The target is a STAS/SEC14 domain-containing protein from Pseudodesulfovibrio. Its site combines a helical face with a strand and loop near the N-terminus.

Target sequence: MPYTYEVQKTDGYIFLTSSGEIRSEEDLVSLGRSMKDLAARLDCRRFLIDERSVDMKIDPLTLTEFAEGRIDEPRSNMRVAVIYTPENLSRLHWIETFLQNRCIPYRQFSSFEQATQWLMS

The binder is a nanobody of 118 residues, which begins without a reliable placement on the target.

Starting sequence: EVQLVESGGGLVQAGGSLRLSCAASGSDLSTFQQRWYRQAPGKQRELVASIDLDGVTHYVDSVKGRFTISRDNAENTLYLQMNSLKPEDTAVYYCWDLRIDDDVVTYWGQGTQVTVSS

Predicted structure:
């Protein structure tokens, strides 16, 4: 199943509910472009992304290279909270550490309430 | 108000081709994202193909290599070229448009029937 998402506008943040498979860097780049366009159209730079229904089929090296590229990209003015299953949260925690060590406002959560509390703080 | 109207459906023999069109009225198609969905009798509606703001396309595996989604902004029309049709492709096909203005709104077409005989 291809990666897809539904968009909801809320007061203060944009909510994406995602499903399907992330199979390549192209899927990640496409999402990033869509997020940049959404932020401009809705005049909002806070994102909540629920990825609990997403199957991450991309290898760790490709994820590392993508994460490194995000540090140098102009979309660094976004604040992003991602909700993962506990299994994926454990597997992907290194991404959060990597980005936080570079002062990028990105965090991962297993609950909607904790994610929104951080996103709006 | 935007209204989406599909056309191009019909009865075709297996191995044949059809081209579906989706024309928008009341406003242009959005510059963000469009999709084709289908619903076979007794089944849930499923994604078939999508095209995003940059023209990047995605397909469900069962139609990859046989179907092509495209958008003609000058004609304000979304297309689905369906080749090598199979009886399993029999369904009502729906056009879908995601609009992002001051609000987030989705629009559905009324659907067009595609029937593939063996």
């Amino acid at each position: 199943m291809p990666y897809t998402y539904e968009v909801q506008k809320t007061d203060g943040y944009i909510f994406l509910t995602s499903s399907g498979e992330i199979r390549s860097e192209e899927d990640l780049v496409s999402l990033g472009r869509s997020m940049k366009d959404l932020a401009a159209r809705l005049d909002c730079r806070r994102f909540l992304i629920d990825e609990r229904s997403v199957d991450m089929k991309i290898d760790p090296l490709t994820l590392t290279e993508f994460a490194e590229g995000r540090i140098d990209e102009p979309r660094s003015n976004m604040r992003v909270a991602v909700i993962y299953t506990p299994e994926n949260l454990s597997r992907l925690h290194w991404i959060e550490t990597f980005l936080q060590n570079r002062c990028i406002p990105y965090r991962q959560f297993s609950s909607f309430e904790q994610a929104t509390q951080w996103l709006m703080s | 108000e935007v209204q989406l109207v599909e056309s191009g459906g019909g009865l075709v023999q297996a191995g044949g081709s059809l081209r579906l069109s989706c024309a928008a009225s009341g406003s242009d198609l959005s510059t963000f994202q469009q999709r084709w969905y289908r619903q076979a009798p007794g089944k849930q509606r499923e994604l078939v193909a999508s095209i995003d703001l940059d023209g990047v396309t995605h397909y469900v595996d069962s139609v990859k290599g046989r179907f092509t989604i495209s958008r003609d902004n000058a004609e304000n029309t979304l297309y689905l070229q369906m080749n090598s049709l199979k009886p399993e492709d029999t369904a009502v096909y729906y056009c879908w448009d995601l609009r992002i203005d001051d609000d987030v709104v989705t629009y559905w077409g009324q659907g067009t029937q595609v029937t593939v005989s063996s």

Residues are numbered sequentially along each chain, not by an antibody scheme. All structures and binding outcomes here are computer predictions, not measurements. Each mutant is built on, and compared with, the best design so far, called the current lead.

## Mutant 1

Q: What does H58K in CDR2 do?

A: It is predicted to stabilize the complex greatly, and becomes the current lead. The nanobody now takes a defined position, with its Lys58 resting on target Pro2, hydrogen bonding to the Tyr3 backbone and forming a salt bridge with Asp27. Lysine's reach and positive charge probably suit this spot better than the shorter, mostly neutral histidine.

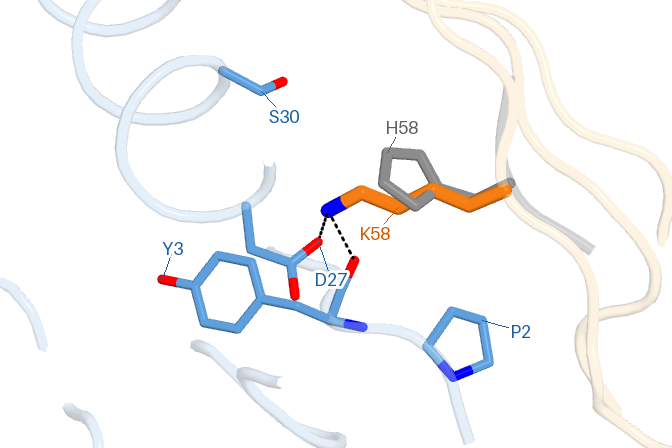
H58K is shown with the old side chain gray, the new one orange, and target Pro2, Tyr3, Asp27 and Ser30 blue. Each close-up shows one of several predicted models, with close polar atoms joined by dashes; only those that persist from model to model count as bonds in the text.

## Mutant 2

Q: How does T31I+I100V, in CDR1 and CDR3, fare?

A: The pair is predicted to stabilize the complex, and both mutations are kept. Binder Ile31 retains threonine's backbone hydrogen bond to target Arg41 but loses its other hydrogen bond there. Binder Val100 lies against target Leu38, Arg41 and Leu42, as isoleucine does, and adds a backbone hydrogen bond to Arg41. The smaller side chain may let the loop settle closer, but this mutant cannot credit either mutation alone.

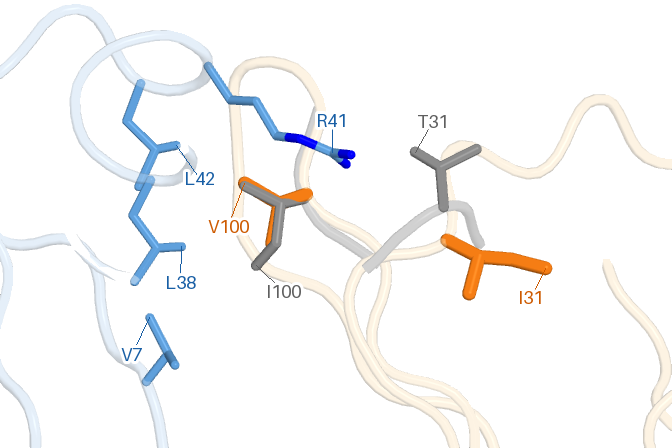
T31I+I100V appears with target Val7, Leu38, Arg41 and Leu42.

## Mutant 3

Q: What follows from F32Y+L98D, in CDR1 and CDR3?

A: Strong destabilization is predicted, so the current lead stays. Beforehand, binder Phe32 nestles among target Tyr5, Ser34, Leu38 and Arg41, while binder Leu98 grazes target Val7. Afterwards, the nanobody cannot be placed with confidence. Burying a hydroxyl or a carboxylate on this largely nonpolar surface could be costly, and either might be responsible.

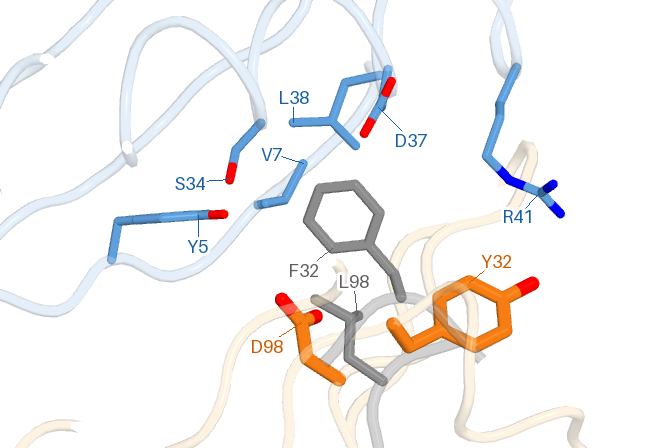
F32Y+L98D is drawn with target Tyr5, Val7, Ser34, Asp37, Leu38 and Arg41.

## Mutant 4

Q: What about Q33R+V104W, in the same loops?

A: This pair is predicted to destabilize the complex severely and is dropped. In the current lead, Gln33 only brushes target Tyr5, and binder Val104 sits against target Val7 and Leu42. The mutant has no dependable binding geometry. Tryptophan may be too bulky where strand meets helix, though the added arginine could also be at fault.

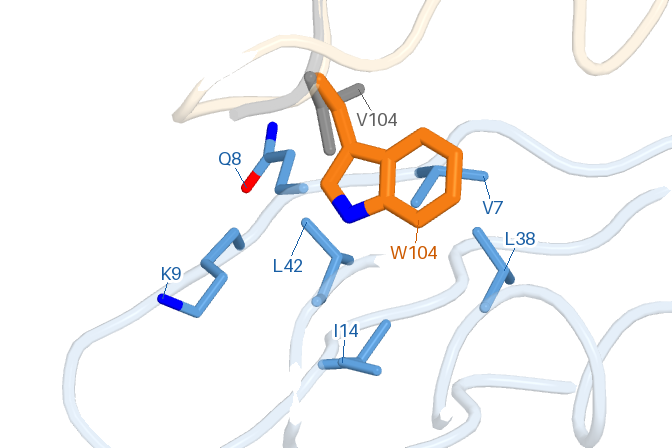
V104W is laid onto the earlier pose, near target Val7, Lys9, Leu38 and Leu42.

## Mutant 5

Q: What happens with L53F+V56Y in CDR2?

A: Together they are predicted to stabilize the complex, and both carry forward. Binder Leu53 contacts only target Asp37, whereas Phe53 also covers Arg33 and Ser34. Binder Val56 hardly reaches target Glu26, whereas Tyr56 lies on Glu26 and Ser30 and hydrogen bonds to Asp27.

Elsewhere, binder Lys58 loses its salt bridge to target Asp27, and binder Lys64 is no longer near the like charge of target Arg23. Broader coverage of the helix plausibly explains the gain, though each ring's share is unknown.

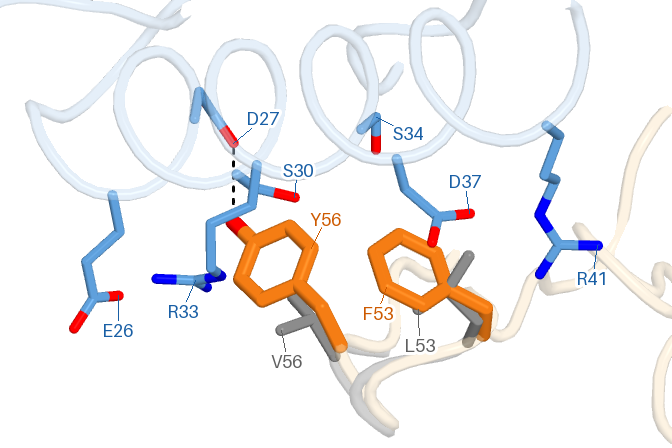
L53F+V56Y is shown with target Glu26, Asp27, Ser30, Arg33, Ser34 and Asp37.

## Mutant 6

Q: How does the complex respond to D52S+Y56F in CDR2?

A: The mutations are predicted to destabilize it sharply, and neither is kept. In the current lead, Asp52 hydrogen bonds to target Ser30, and binder Tyr56 to target Asp27. Without the carboxylate and the ring hydroxyl, no trustworthy pose emerges. One or both bonds may help position CDR2.

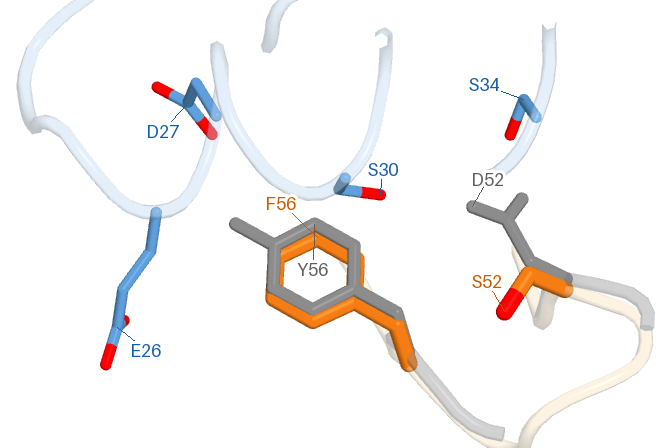
D52S+Y56F is overlaid on the earlier pose beside target Glu26, Asp27, Ser30 and Ser34.

## Mutant 7

Q: What is the effect of F32L in CDR1?

A: It is predicted to destabilize the complex, so phenylalanine stays. Binder Phe32 spans target Tyr5, Ser34, Asp37, Leu38 and Arg41, while Leu32 reaches only Asp37 and Leu38. Binder Leu98 also loses its packing against target Val7. Hydrophobicity alone seems insufficient: the broad ring bridges strand and helix, and leucine does not.

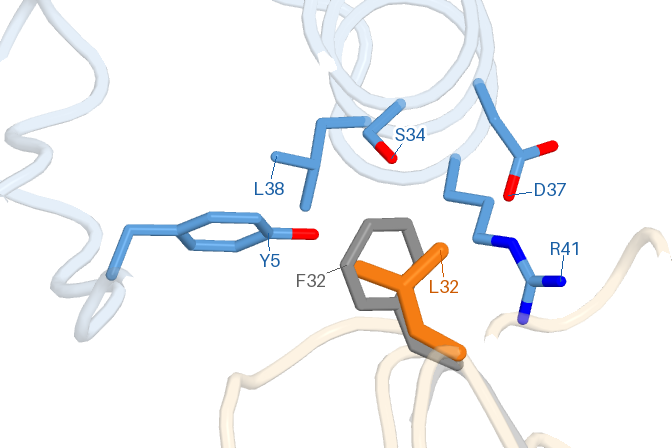
F32L is drawn among target Tyr5, Ser34, Asp37, Leu38 and Arg41.

## Mutant 8

Q: How does K58Y in CDR2 compare?

A: The prediction is a destabilized complex, and lysine is retained. Binder Tyr58 still rests on target Pro2, but trades lysine's hydrogen bond to the Tyr3 backbone for one to Ser30. The salt bridge from binder Asp54 to target Arg33 also disappears. A flexible donor that reaches the target's N-terminal backbone may serve better here than a rigid ring.

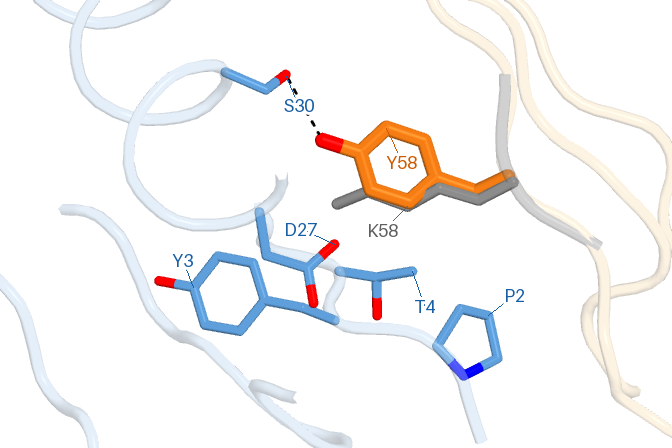
K58Y appears beside target Pro2, Tyr3, Thr4, Asp27 and Ser30.

## Mutant 9

Q: What does F53E in CDR2 change?

A: It is predicted to destabilize the complex and is set aside. Binder Glu53 touches and hydrogen bonds to target Ser34, but gives up the ring's packing on Arg33 and Asp37 and brings negative charge near Asp37. Binder Phe32 loses target Tyr5, and binder Asp54 its salt bridge to target Arg33.

Binder Gln33, Arg35 and Lys58 gain contacts with target Tyr5, Thr4 and Asp27, respectively. Lost packing and repulsion apparently outweigh these.

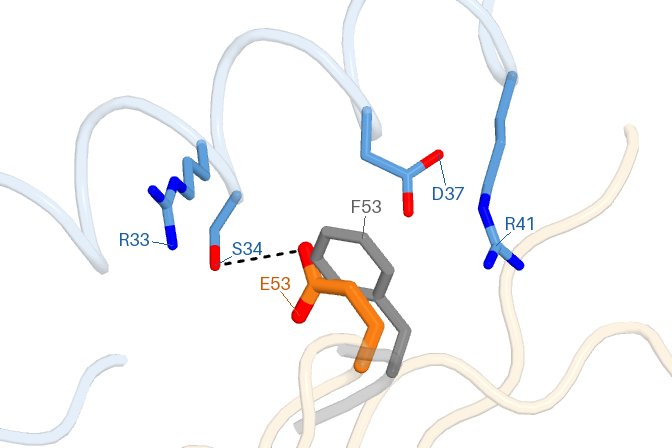
F53E is shown with target Arg33, Ser34, Asp37 and Arg41.

## Mutant 10

Q: What comes of I31V+D101F, in CDR1 and CDR3?

A: Predicted stability is about the same, and the current lead stands. Binder Val31 keeps the backbone hydrogen bond to target Arg41, which needs no particular side chain. Binder Phe101, like aspartate, merely skims target Arg41 and Leu42, so its ring probably buries little surface.

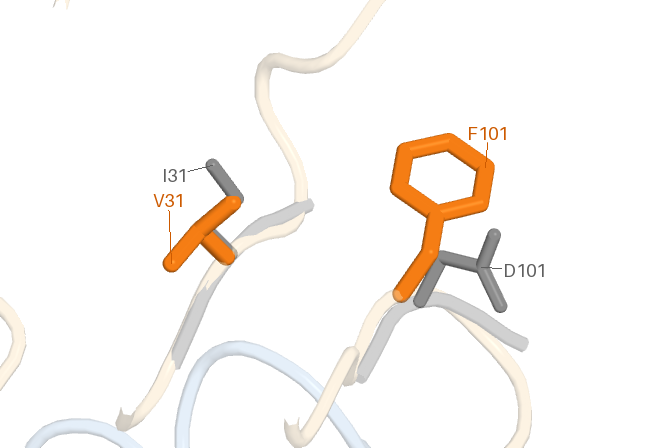
I31V+D101F is shown with no target residue near enough to draw.

## Mutant 11

Q: And F53K in CDR2?

A: Lysine is predicted to destabilize the complex, so it is not adopted. Binder Lys53 leans on target Asp37 and forms a salt bridge with it, but lacks the ring's contacts with Arg33 and Ser34. Binder Leu47 gains contact with target Thr4. Since both charges fall short of phenylalanine, covering the helix appears to matter more here than matching its charge.

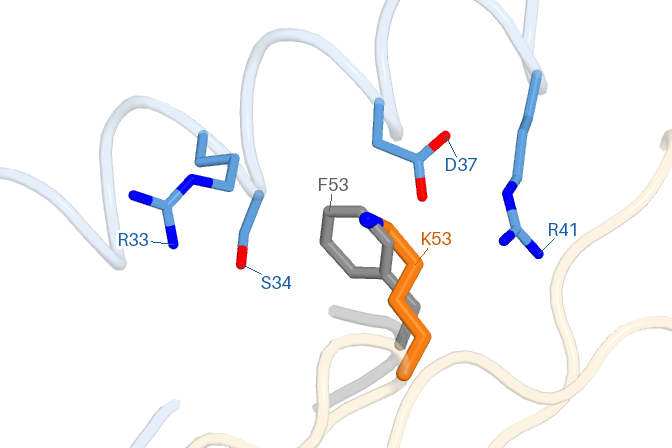
F53K is drawn beside target Arg33, Ser34, Asp37 and Arg41.

## Mutant 12

Q: How does L29F in CDR1 fare?

A: It leaves predicted stability essentially unchanged and is not kept. Binder Leu29 has no persistent target contact, and Phe29 only grazes target Arg41. The position probably lies too far out for extra bulk to count.

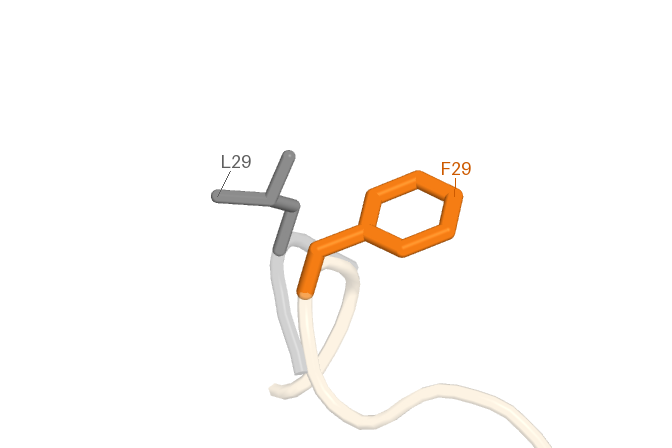
L29F appears with no target residue within drawing range.

## Mutant 13

Q: What does I31L+Y59Q, in CDR1 and CDR2, do?

A: The combination is predicted to destabilize the complex and is discarded. Binder residue 31 keeps its backbone hydrogen bond to target Arg41, and binder residue 59 its faint touch on target Pro2, so local contacts do not explain the result. However, binder Phe32 loses its packing against target Asp37 and Arg41. Leucine might shift this neighbor, but neither mutation is tested alone.

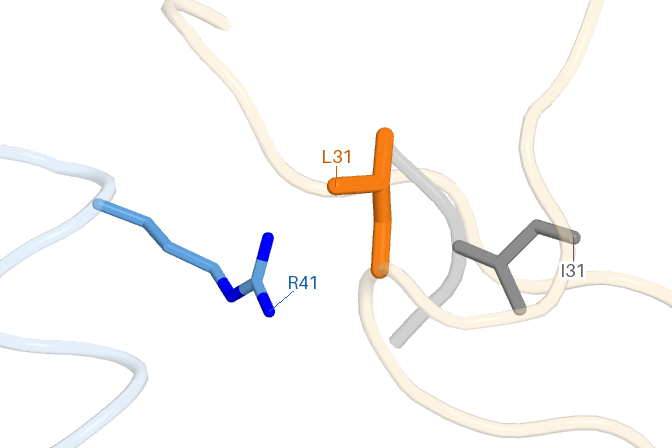
I31L is shown beside target Arg41.

## Mutant 14

Q: What happens when V100I restores the original CDR3 residue?

A: The complex is predicted to be about equally stable, and valine stays. Binder Ile100 still contacts target Arg41 and Leu42, but loses Leu38 and the backbone hydrogen bond to Arg41. Those contacts therefore seem dispensable. This hints that T31I contributed more to mutant 2, although CDR2 has changed since.

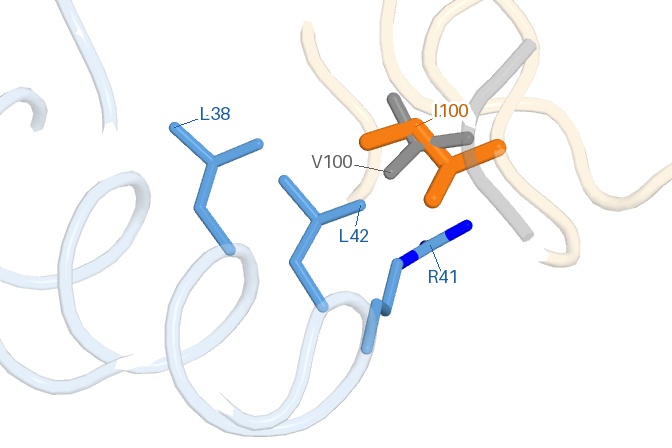
V100I is drawn with target Leu38, Arg41 and Leu42.

## Mutant 15

Q: What results from L29V+Y59E, in CDR1 and CDR2?

A: No appreciable change in stability is predicted, and neither mutation carries forward. Binder Val29 brushes target Arg41, where leucine has no lasting contact. Binder Glu59, like tyrosine, scarcely meets target Pro2. Both positions look peripheral.

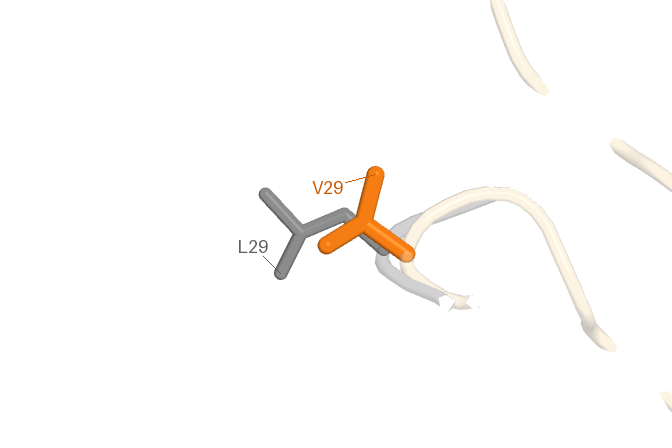
L29V is shown without target residues, none being close enough.

## Mutant 16

Q: What is the outcome of D52H+D102G, in CDR2 and CDR3?

A: The pair is predicted to destabilize the complex greatly and is rejected. Binder His52 replaces aspartate's hydrogen bond to target Ser30 with glancing contacts at Tyr5, Ser30 and Ser34, and binder Phe32 loses target Tyr5. Binder Asp102 skims target Leu42, while Gly102 also skims Lys9 and Arg41. Both mutants that replace binder Asp52 fare very poorly, which points to that residue, but each includes a second mutation.

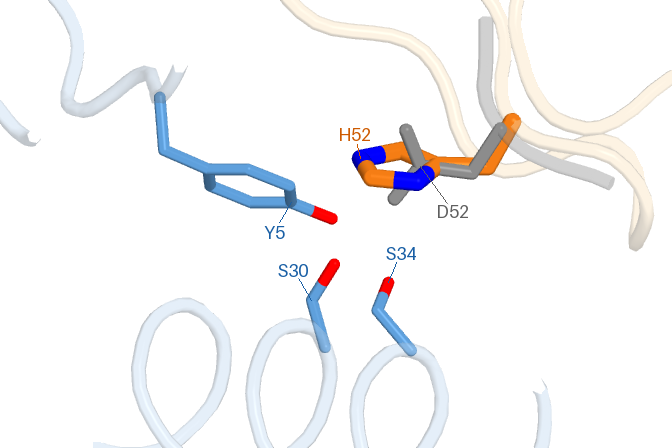
D52H appears with target Tyr5, Ser30 and Ser34.

## The resulting design

The best design overall is mutant 5, carrying T31I+L53F+V56Y+H58K+I100V. These mutations are predicted to stabilize the complex greatly relative to the start, and the interface is modelled with confidence.

Final sequence: EVQLVESGGGLVQAGGSLRLSCAASGSDLSIFQQRWYRQAPGKQRELVASIDFDGYTKYVDSVKGRFTISRDNAENTLYLQMNSLKPEDTAVYYCWDLRVDDDVVTYWGQGTQVTVSS

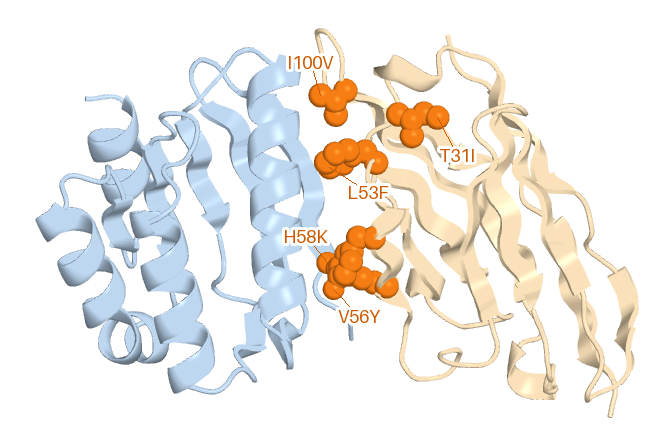
The whole final complex shows the target in pale blue, the binder in pale orange, and side chains that differ from the start as orange spheres.

## What this target wants

Between the target's strand and helix, the predictions favor nonpolar side chains. Binder Phe32 spans both elements, while binder Leu98, Val100 and Val104 cover the patch formed by target Val7, Leu38 and Leu42. Isoleucine serves about equally at position 100, and binder Ile31 holds target Arg41 through a backbone bond.

In CDR2, they favor Phe53 and Tyr56 along the helix, Asp52 bonding to target Ser30, and Lys58 reaching the target's Tyr3 backbone. Binder Arg35, Asp54 and Asp61 add modelled salt bridges to target Glu6, Arg33 and Arg23, respectively, though no mutant tests them.

The predictions disfavor leucine at binder position 32, either charge at 53 and tyrosine at 58. On evidence from paired mutations only, they also discourage replacing Asp52, adding polarity at 32 and 98, adding bulk at 33 and 104, and combining Leu31 with Gln59. Changes tried at the peripheral positions 29, 59 and 101 bring no predicted gain.